# Varying a helical minibinder against a ChrR cupin-like domain

The binder covers a surface made mostly of loops on a ChrR cupin-like domain protein from Gammaproteobacteria. Proline and aromatic rings offer nonpolar packing there, alongside charged side chains and exposed backbone groups.

Target sequence: MIIPFMKENIKWSKTPFSGVEFCWLSEKTENGRTAILKFDDHAELPLHNHPGWEQIYVLEGRLQINSEIYKTNDFALIEGKTDHSILALEPSKYITISQIEGVNIIE

Starting binder, 74 residues: QSEEENFREALQFFIQILARMRRRIKRLAKKKDPDSEAELRELKAKFRRYMREGLDFLESFLSENNNSNKEVQQ

Predicted complex (target, then binder):
């Protein structure tokens, strides 16, 4: 079965992080979940990690993930339990696939 | 997925990040060296900023829903 999501159905949802918005492209499944994110200039997701891996593909802009800068078409695999933050150095968009949704609270 | 569900998920994510930040603040408060004290001060300031942004987020969501519905009077 193919579950489509067409671009004209993107509807940006706000977050508590100023200038960070998202839209789920897929439902939660055992295969992970996909979202698209939009960051205004200098918008930030602060340091956190997830129990599972996360894959990030940059669609446009410049994003600093920890100490490295990612531009259009750059990719990052973030292993589970790896601390990371994301800062937009200019207006940016990326796709993320998360194995397990949510944030680890430090044990 | 509905806007209410997206709101709930974004709020849950935010709360989890704040909880982690609060634990880090608690651990740093036990250290006495100048670098840890400087980091603690910065982390507390960041925590206060995110709390304000979280309140703004909540107010924005409630305002949009209240504009769609009349207020119930007692």

The binder's first helix runs from target Trp24 and Arg33 across Pro16 and Phe17 toward His48 and Val103. Its second helix meets the target's Lys14 to Ser18 loop, Glu44 and Pro46. None of these binders has been made or assayed; all structures and binding effects are predictions. Each round modifies the reference, meaning the best design so far, and is compared with it.

## Round 1: Q16N + A19K + F57Y

Binder Gln16 packs against target Val103 and hydrogen-bonds to its backbone, Ala19 grazes target Ile105, and Phe57 lies along target Lys14, Thr15 and Pro16. The changes are predicted to stabilize the complex, and all three enter the reference.

Asn16 keeps the Val103 contacts and, like Lys19, reaches target Ile105. Tyr57 preserves the ring's packing while adding a hydrogen bond to the Lys14 backbone. Either gain could contribute.

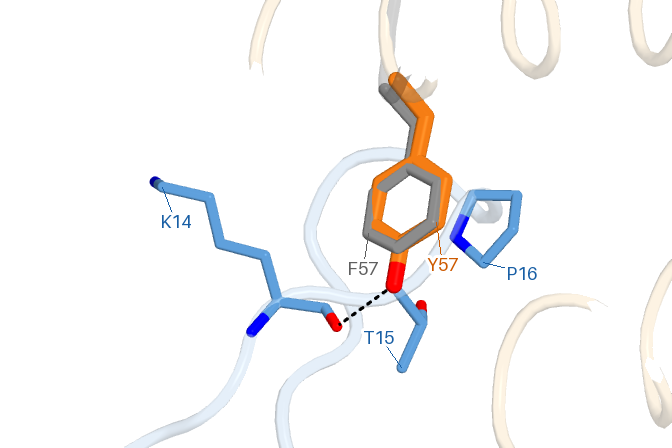
F57Y beside target Lys14, Thr15 and Pro16, with the old side chain gray, the new one orange and target residues blue. These views use one predicted model apiece and draw its polar contacts as dashes; a bond that most other predictions lack is treated as absent in the text.

## Round 2: F14P + I17V + R27E

In helix 1, Phe14 covers target Pro16 and Phe17, Ile17 sits among target Phe17, Pro46, His48 and Val103, and Arg27 brushes target Glu107. This set is predicted to destabilize the complex severely.

No reliable binding pose emerges. Proline may disrupt the helix, and the shorter valine may underfill its site.

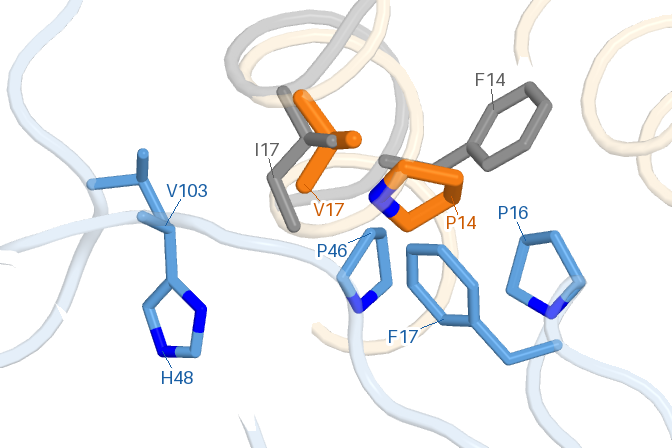
I17V and F14P overlaid on the reference pose, near target Pro16, Phe17, Pro46 and His48.

## Round 3: Q1M + R49Y + E53M

Binder Gln1 hydrogen-bonds to target Arg33. In helix 2, Arg49 forms a salt bridge with target Glu44, and Glu53 hydrogen-bonds to the backbone of target Ser18. The prediction is a less stable complex.

Met1 rests on target Trp24 and Arg33, and Met53 on target Phe17 and Ser18, while Tyr49 finds no lasting partner. Nonpolar packing apparently fails to repay the lost polar bonds.

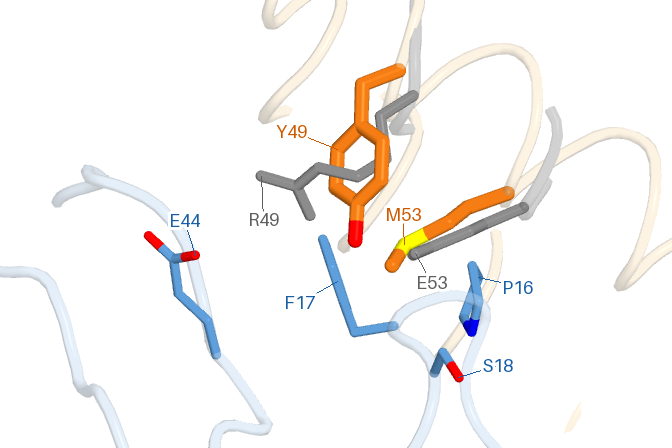
E53M and R49Y with target Pro16, Phe17, Ser18 and Glu44.

## Round 4: R20K + E53R

Binder Arg20 pairs with target Asp83 and Glu107 and leans on Ile105; Glu53 holds the target's Ser18 backbone. Strong destabilization is predicted.

Lys20 only skims target Asn49, and binder Asn16 loses its packing, although Arg53 still bonds to Ser18. Keeping a positive charge at position 20 does not preserve the salt bridges, and the charge reversal at 53 may add to the cost.

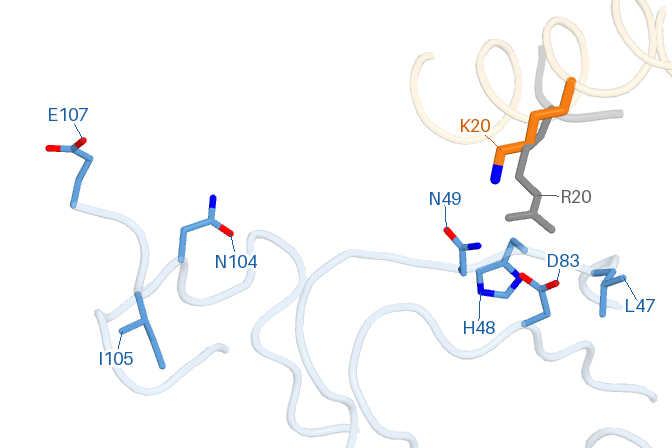
R20K among target Asn49, Asp83, Ile105 and Glu107.

## Round 5: E9R + I17L + E53A

Binder Glu9 bonds to target Trp24 and Arg33, Ile17 fills the space by target Phe17 and Pro46, and Glu53 meets target Ser18. Together the changes are predicted to destabilize the complex greatly.

The binder cannot be placed with confidence. Repulsion between Arg9 and target Arg33 is one plausible cause, and alanine cannot replace the glutamate's hydrogen bond.

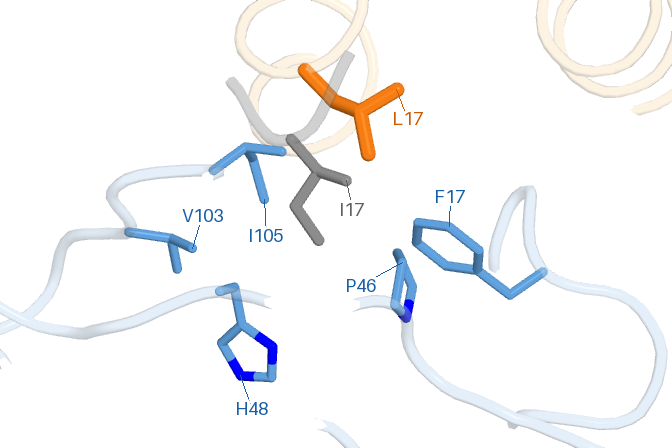
I17L with target Phe17, Pro46, His48 and Val103.

## Round 6: R20L + G54E

Binder Arg20 bridges target Asp83 and Glu107, while Gly54 in helix 2 hardly reaches target Pro16. The pair is predicted to destabilize the complex.

Leu20 packs against target His48, Val103 and Ile105, and binder Arg23 takes over Glu107, but binder Lys19 leaves Ile105. Glu54 has no consistent contact, so an unpaired charge near the interface may be the liability.

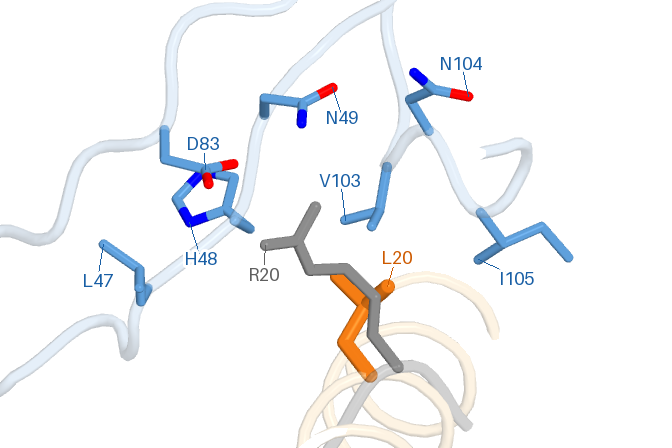
R20L near target His48, Asp83, Val103 and Ile105.

## Round 7: A10S + R24I + Y57H

Binder Ala10 sits against target Thr15, Arg24 grazes target Leu47, and Tyr57 lines target Lys14 to Pro16. The complex is predicted to be far less stable.

There is no dependable pose to read contacts from. Serine's weaker helix preference and histidine's smaller ring might both loosen the hold on this loop.

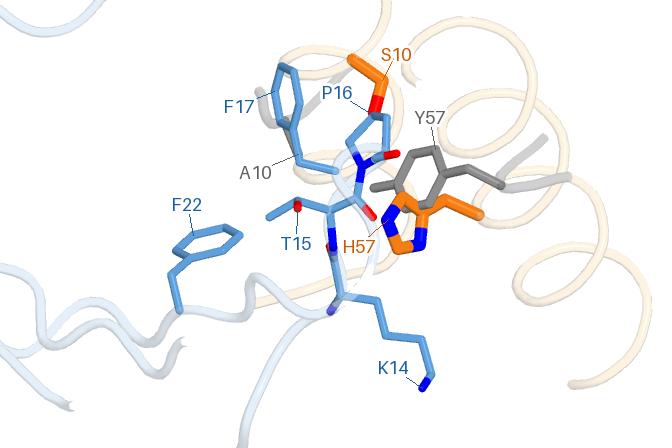
Y57H and A10S overlaid on the reference pose, beside target Lys14, Thr15 and Pro16.

## Round 8: F13D + F14Y

Binder Phe13 contacts target Phe17, His48, His50 and Val103, and its neighbor Phe14 covers target Pro16 and Phe17. Replacing both is predicted to destabilize the complex.

Tyr14 packs as before, but Asp13 makes no persistent contact, and binder Asn16 stops packing against target Val103 and Ile105. Uncompensated loss of packing seems the likeliest cause.

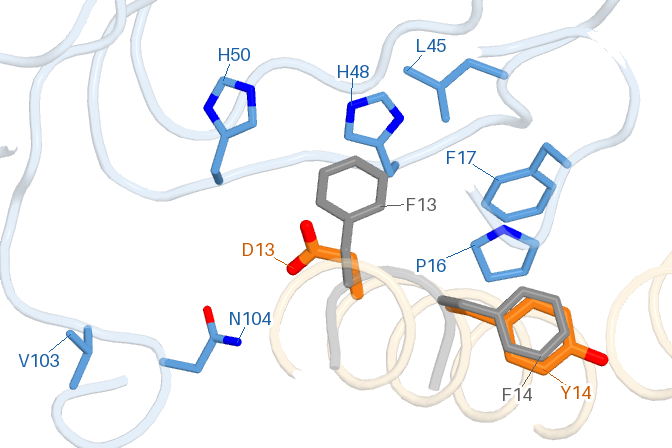
F13D and F14Y with target Pro16, Phe17, His48, His50 and Val103.

## Round 9: F14L + K19R + E53D

Binder Phe14 rests on target Pro16 and Phe17, Lys19 on target Ile105, and Glu53 on target Ser18. These changes lower the predicted stability of the complex.

Leu14 retains both partners, but Arg19 disengages and Asp53 loses the Ser18 bond, perhaps because it is too short. Binder Glu9 and Ala10 also lose contacts, suggesting a shift of helix 1.

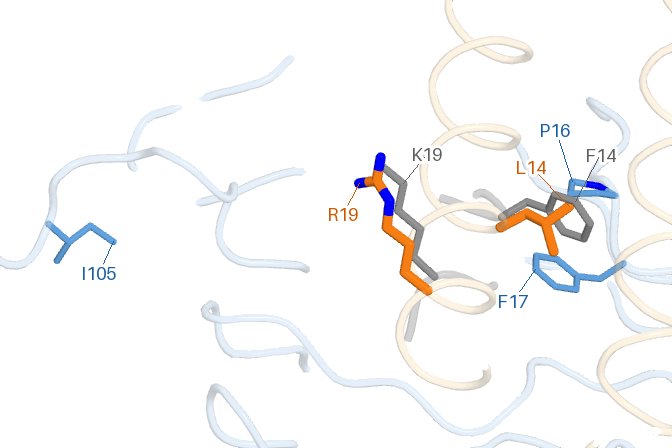
F14L and K19R beside target Pro16, Phe17 and Ile105.

## Round 10: F14V + K46R + E53Q

Binder Phe14 and Glu53 engage the target's Pro16 to Ser18 stretch, and Lys46 pairs with target Glu44. A large destabilization is predicted.

The pose is too uncertain to explain it. Valine, which is smaller than phenylalanine and poorly suited to helices, is one suspect.

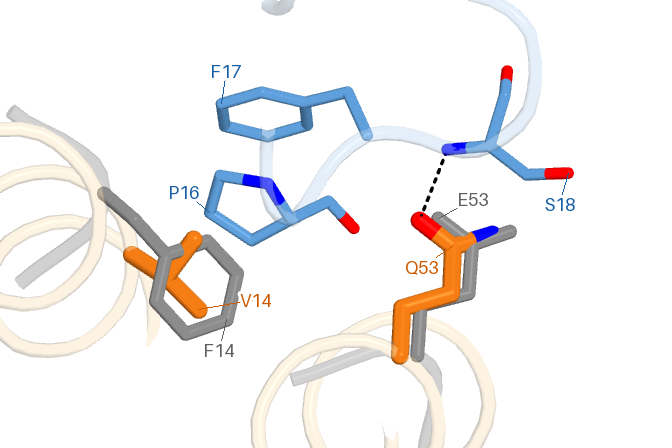
F14V and E53Q with target Pro16, Phe17 and Ser18.

## Round 11: A10M + M21I + Y50V

Binder Ala10 touches target Thr15, and Met21 target Pro46. Binder Tyr50 covers target Phe17 and Pro46 and hydrogen-bonds to Glu44. The trio is predicted to destabilize the complex sharply.

Met10 extends to target Pro16 and Phe22, but binder Glu9 loses its bonds, and Ile21 and Val50 largely withdraw from the target. Bulk at 10 may displace helix 1 while the branched replacements leave Pro46 uncovered.

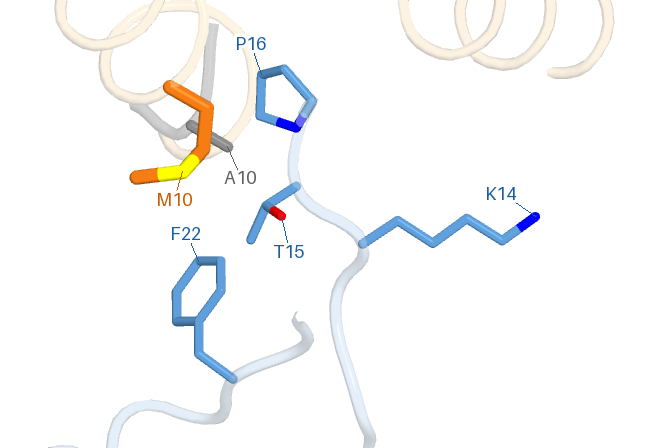
A10M among target Lys14, Thr15, Pro16 and Phe22.

## Round 12: Q1H + N6F + N16H

Binder Gln1, Asn6 and Asn16 hydrogen-bond to target Arg33, Ser13 and the Val103 backbone, respectively. Predicted stability falls steeply.

Phe6 still packs against target Ser13 and Phe22, but His1 detaches and His16 merely brushes target Asn49. Exchanging amides for rings removes those hydrogen bonds, which probably help position the binder.

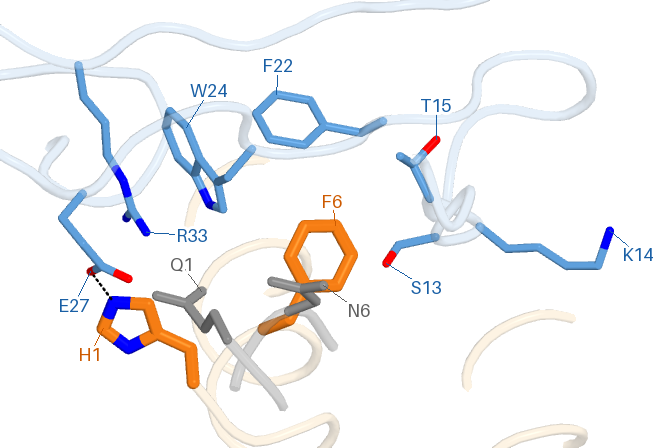
N6F and Q1H near target Ser13, Phe22, Trp24 and Arg33.

## Round 13: A10G + R20F

Binder Ala10 sets its methyl against target Thr15, and Arg20 pairs with target Asp83 and Glu107. This combination is predicted to destabilize the complex heavily.

Gly10 gives up Thr15. Phe20 lies against target Leu47, His48 and Asp83, while binder Asn16 and Lys19 leave target Ile105. Glycine may loosen the helix, and a phenyl ring is a poor partner for aspartate.

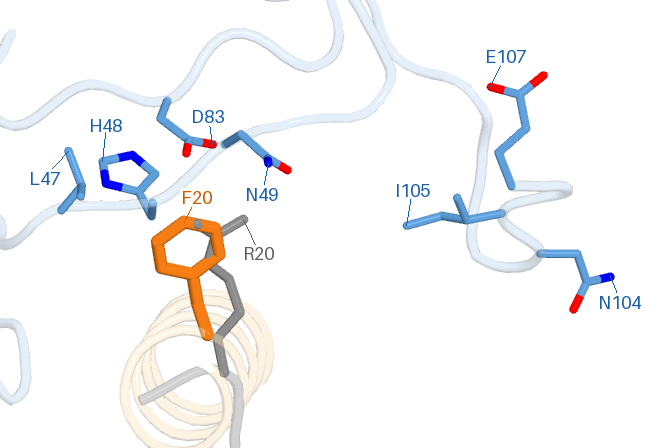
R20F with target Leu47, His48, Asp83 and Ile105.

## Round 14: F13Y + R27H

Binder Phe13 nestles among target Phe17, His48, His50 and Val103, and Arg27 skims target Glu107. Predicted stability is essentially unchanged, so the reference stays.

Tyr13 hydrogen-bonds to His48 and reaches target Gly102 but leaves Phe17, possibly an even trade. His27 has no regular partner.

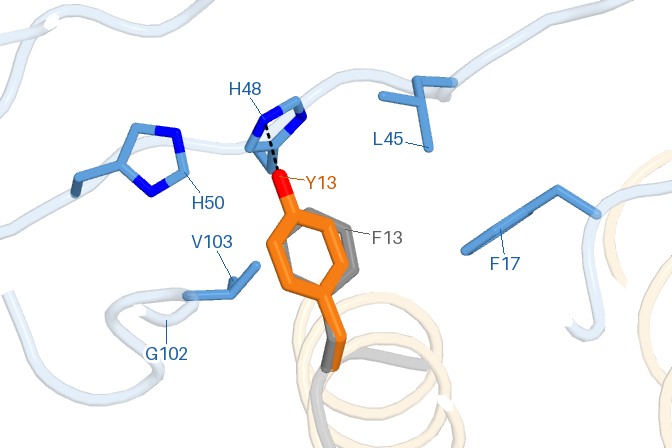
F13Y among target Phe17, His48, His50, Gly102 and Val103.

## Round 15: F13D + R20G

Binder Phe13 occupies the patch around target His48 and Val103, and Arg20 links target Asp83 and Glu107. The pair is predicted to stabilize the complex, and both changes join the reference.

Asp13 touches only Val103, and Gly20 scarcely meets the target. However, binder Arg23 now forms a salt bridge with Glu107, and binder Arg27 bonds to its backbone, though binder Glu9 loses target Arg33. Removing two large side chains may let helix 1 settle against the target's C-terminal loop. Asp13 also appears in the unfavorable round 8, so its effect probably depends on its neighbors.

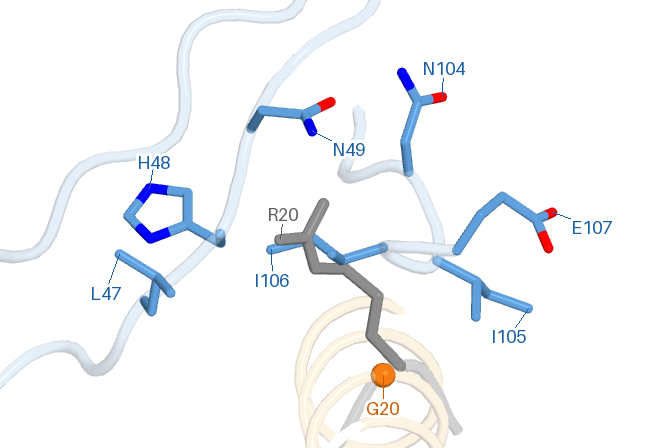
R20G near target His48, Ile105, Ile106 and Glu107.

## Round 16: F14Y + Y50H

Binder Phe14 covers target Pro16 and Phe17, while Tyr50 contacts target Phe17, Pro46 and Glu44. The complex is predicted to be about as stable as before, and neither change is kept.

Both new rings preserve the packing, although His50 lacks the Glu44 hydrogen bond. Ring coverage may matter more here than that bond.

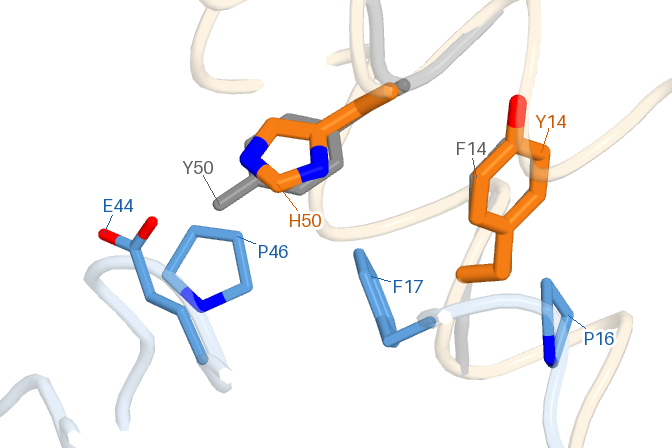
Y50H and F14Y with target Pro16, Phe17, Glu44 and Pro46.

## Round 17: F14H + R27Q + G54A

Binder Phe14 sits on target Pro16 and Phe17, Arg27 bonds to the target's Glu107 backbone, and Gly54 grazes Pro16. The changes are predicted to destabilize the complex by a wide margin.

His14 keeps its partners and Ala54 remains peripheral, but Gln27 loses the backbone bond. Binder Ala10, Met21 and Lys46 also lose contacts, suggesting a wider shift that cannot be assigned to one change.

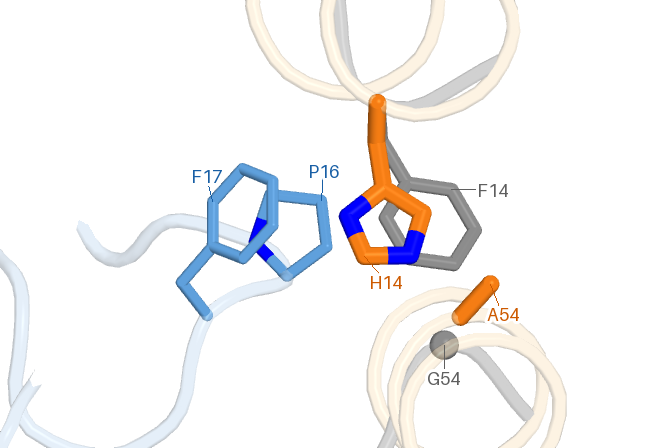
F14H and G54A beside target Pro16 and Phe17.

## The final design

The best design is that of round 15, F13D + Q16N + A19K + R20G + F57Y. It has a confidently modelled interface and is predicted to form a more stable complex than the starting binder.

Final sequence: QSEEENFREALQDFINILKGMRRRIKRLAKKKDPDSEAELRELKAKFRRYMREGLDYLESFLSENNNSNKEVQQ

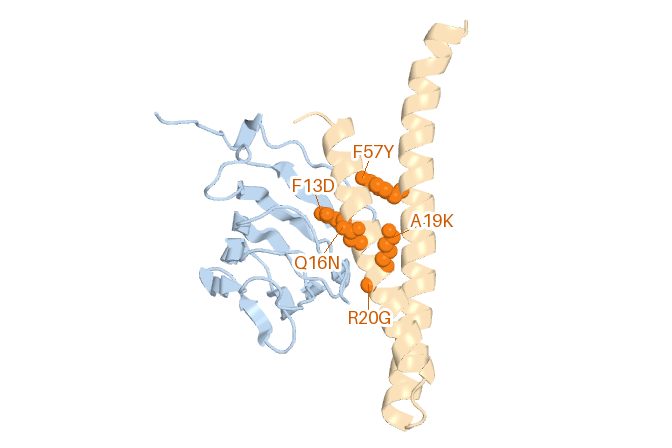
The final complex, with the target pale blue, the binder pale orange and side chains that differ from the start as orange spheres.

## What the predictions favor

Because every round combines changes, preferences at single positions are inferences. The predictions favor a nonpolar center over target Thr15, Pro16, Phe17 and Pro46: alanine at binder position 10, a six-membered aromatic ring at 14, Ile17, Met21 and a ring at 50. Around it they favor hydrogen bonds to exposed target backbone, from binder Asn16, Glu53 and Tyr57, and polar side chains at 1, 6 and 9. Basic residues at 46 and 49 complement target Glu44.

Along the target's C-terminal loop, binder Lys19 supplies packing, and Asp13 with Gly20 is favored as a pair, with Arg23 and Arg27 engaging target Glu107. The predictions argue against proline or aliphatic residues at 14, replacing Ala10 or Glu53, lysine or bulky nonpolar residues at 20, and trading peripheral hydrogen bonds for extra nonpolar contact.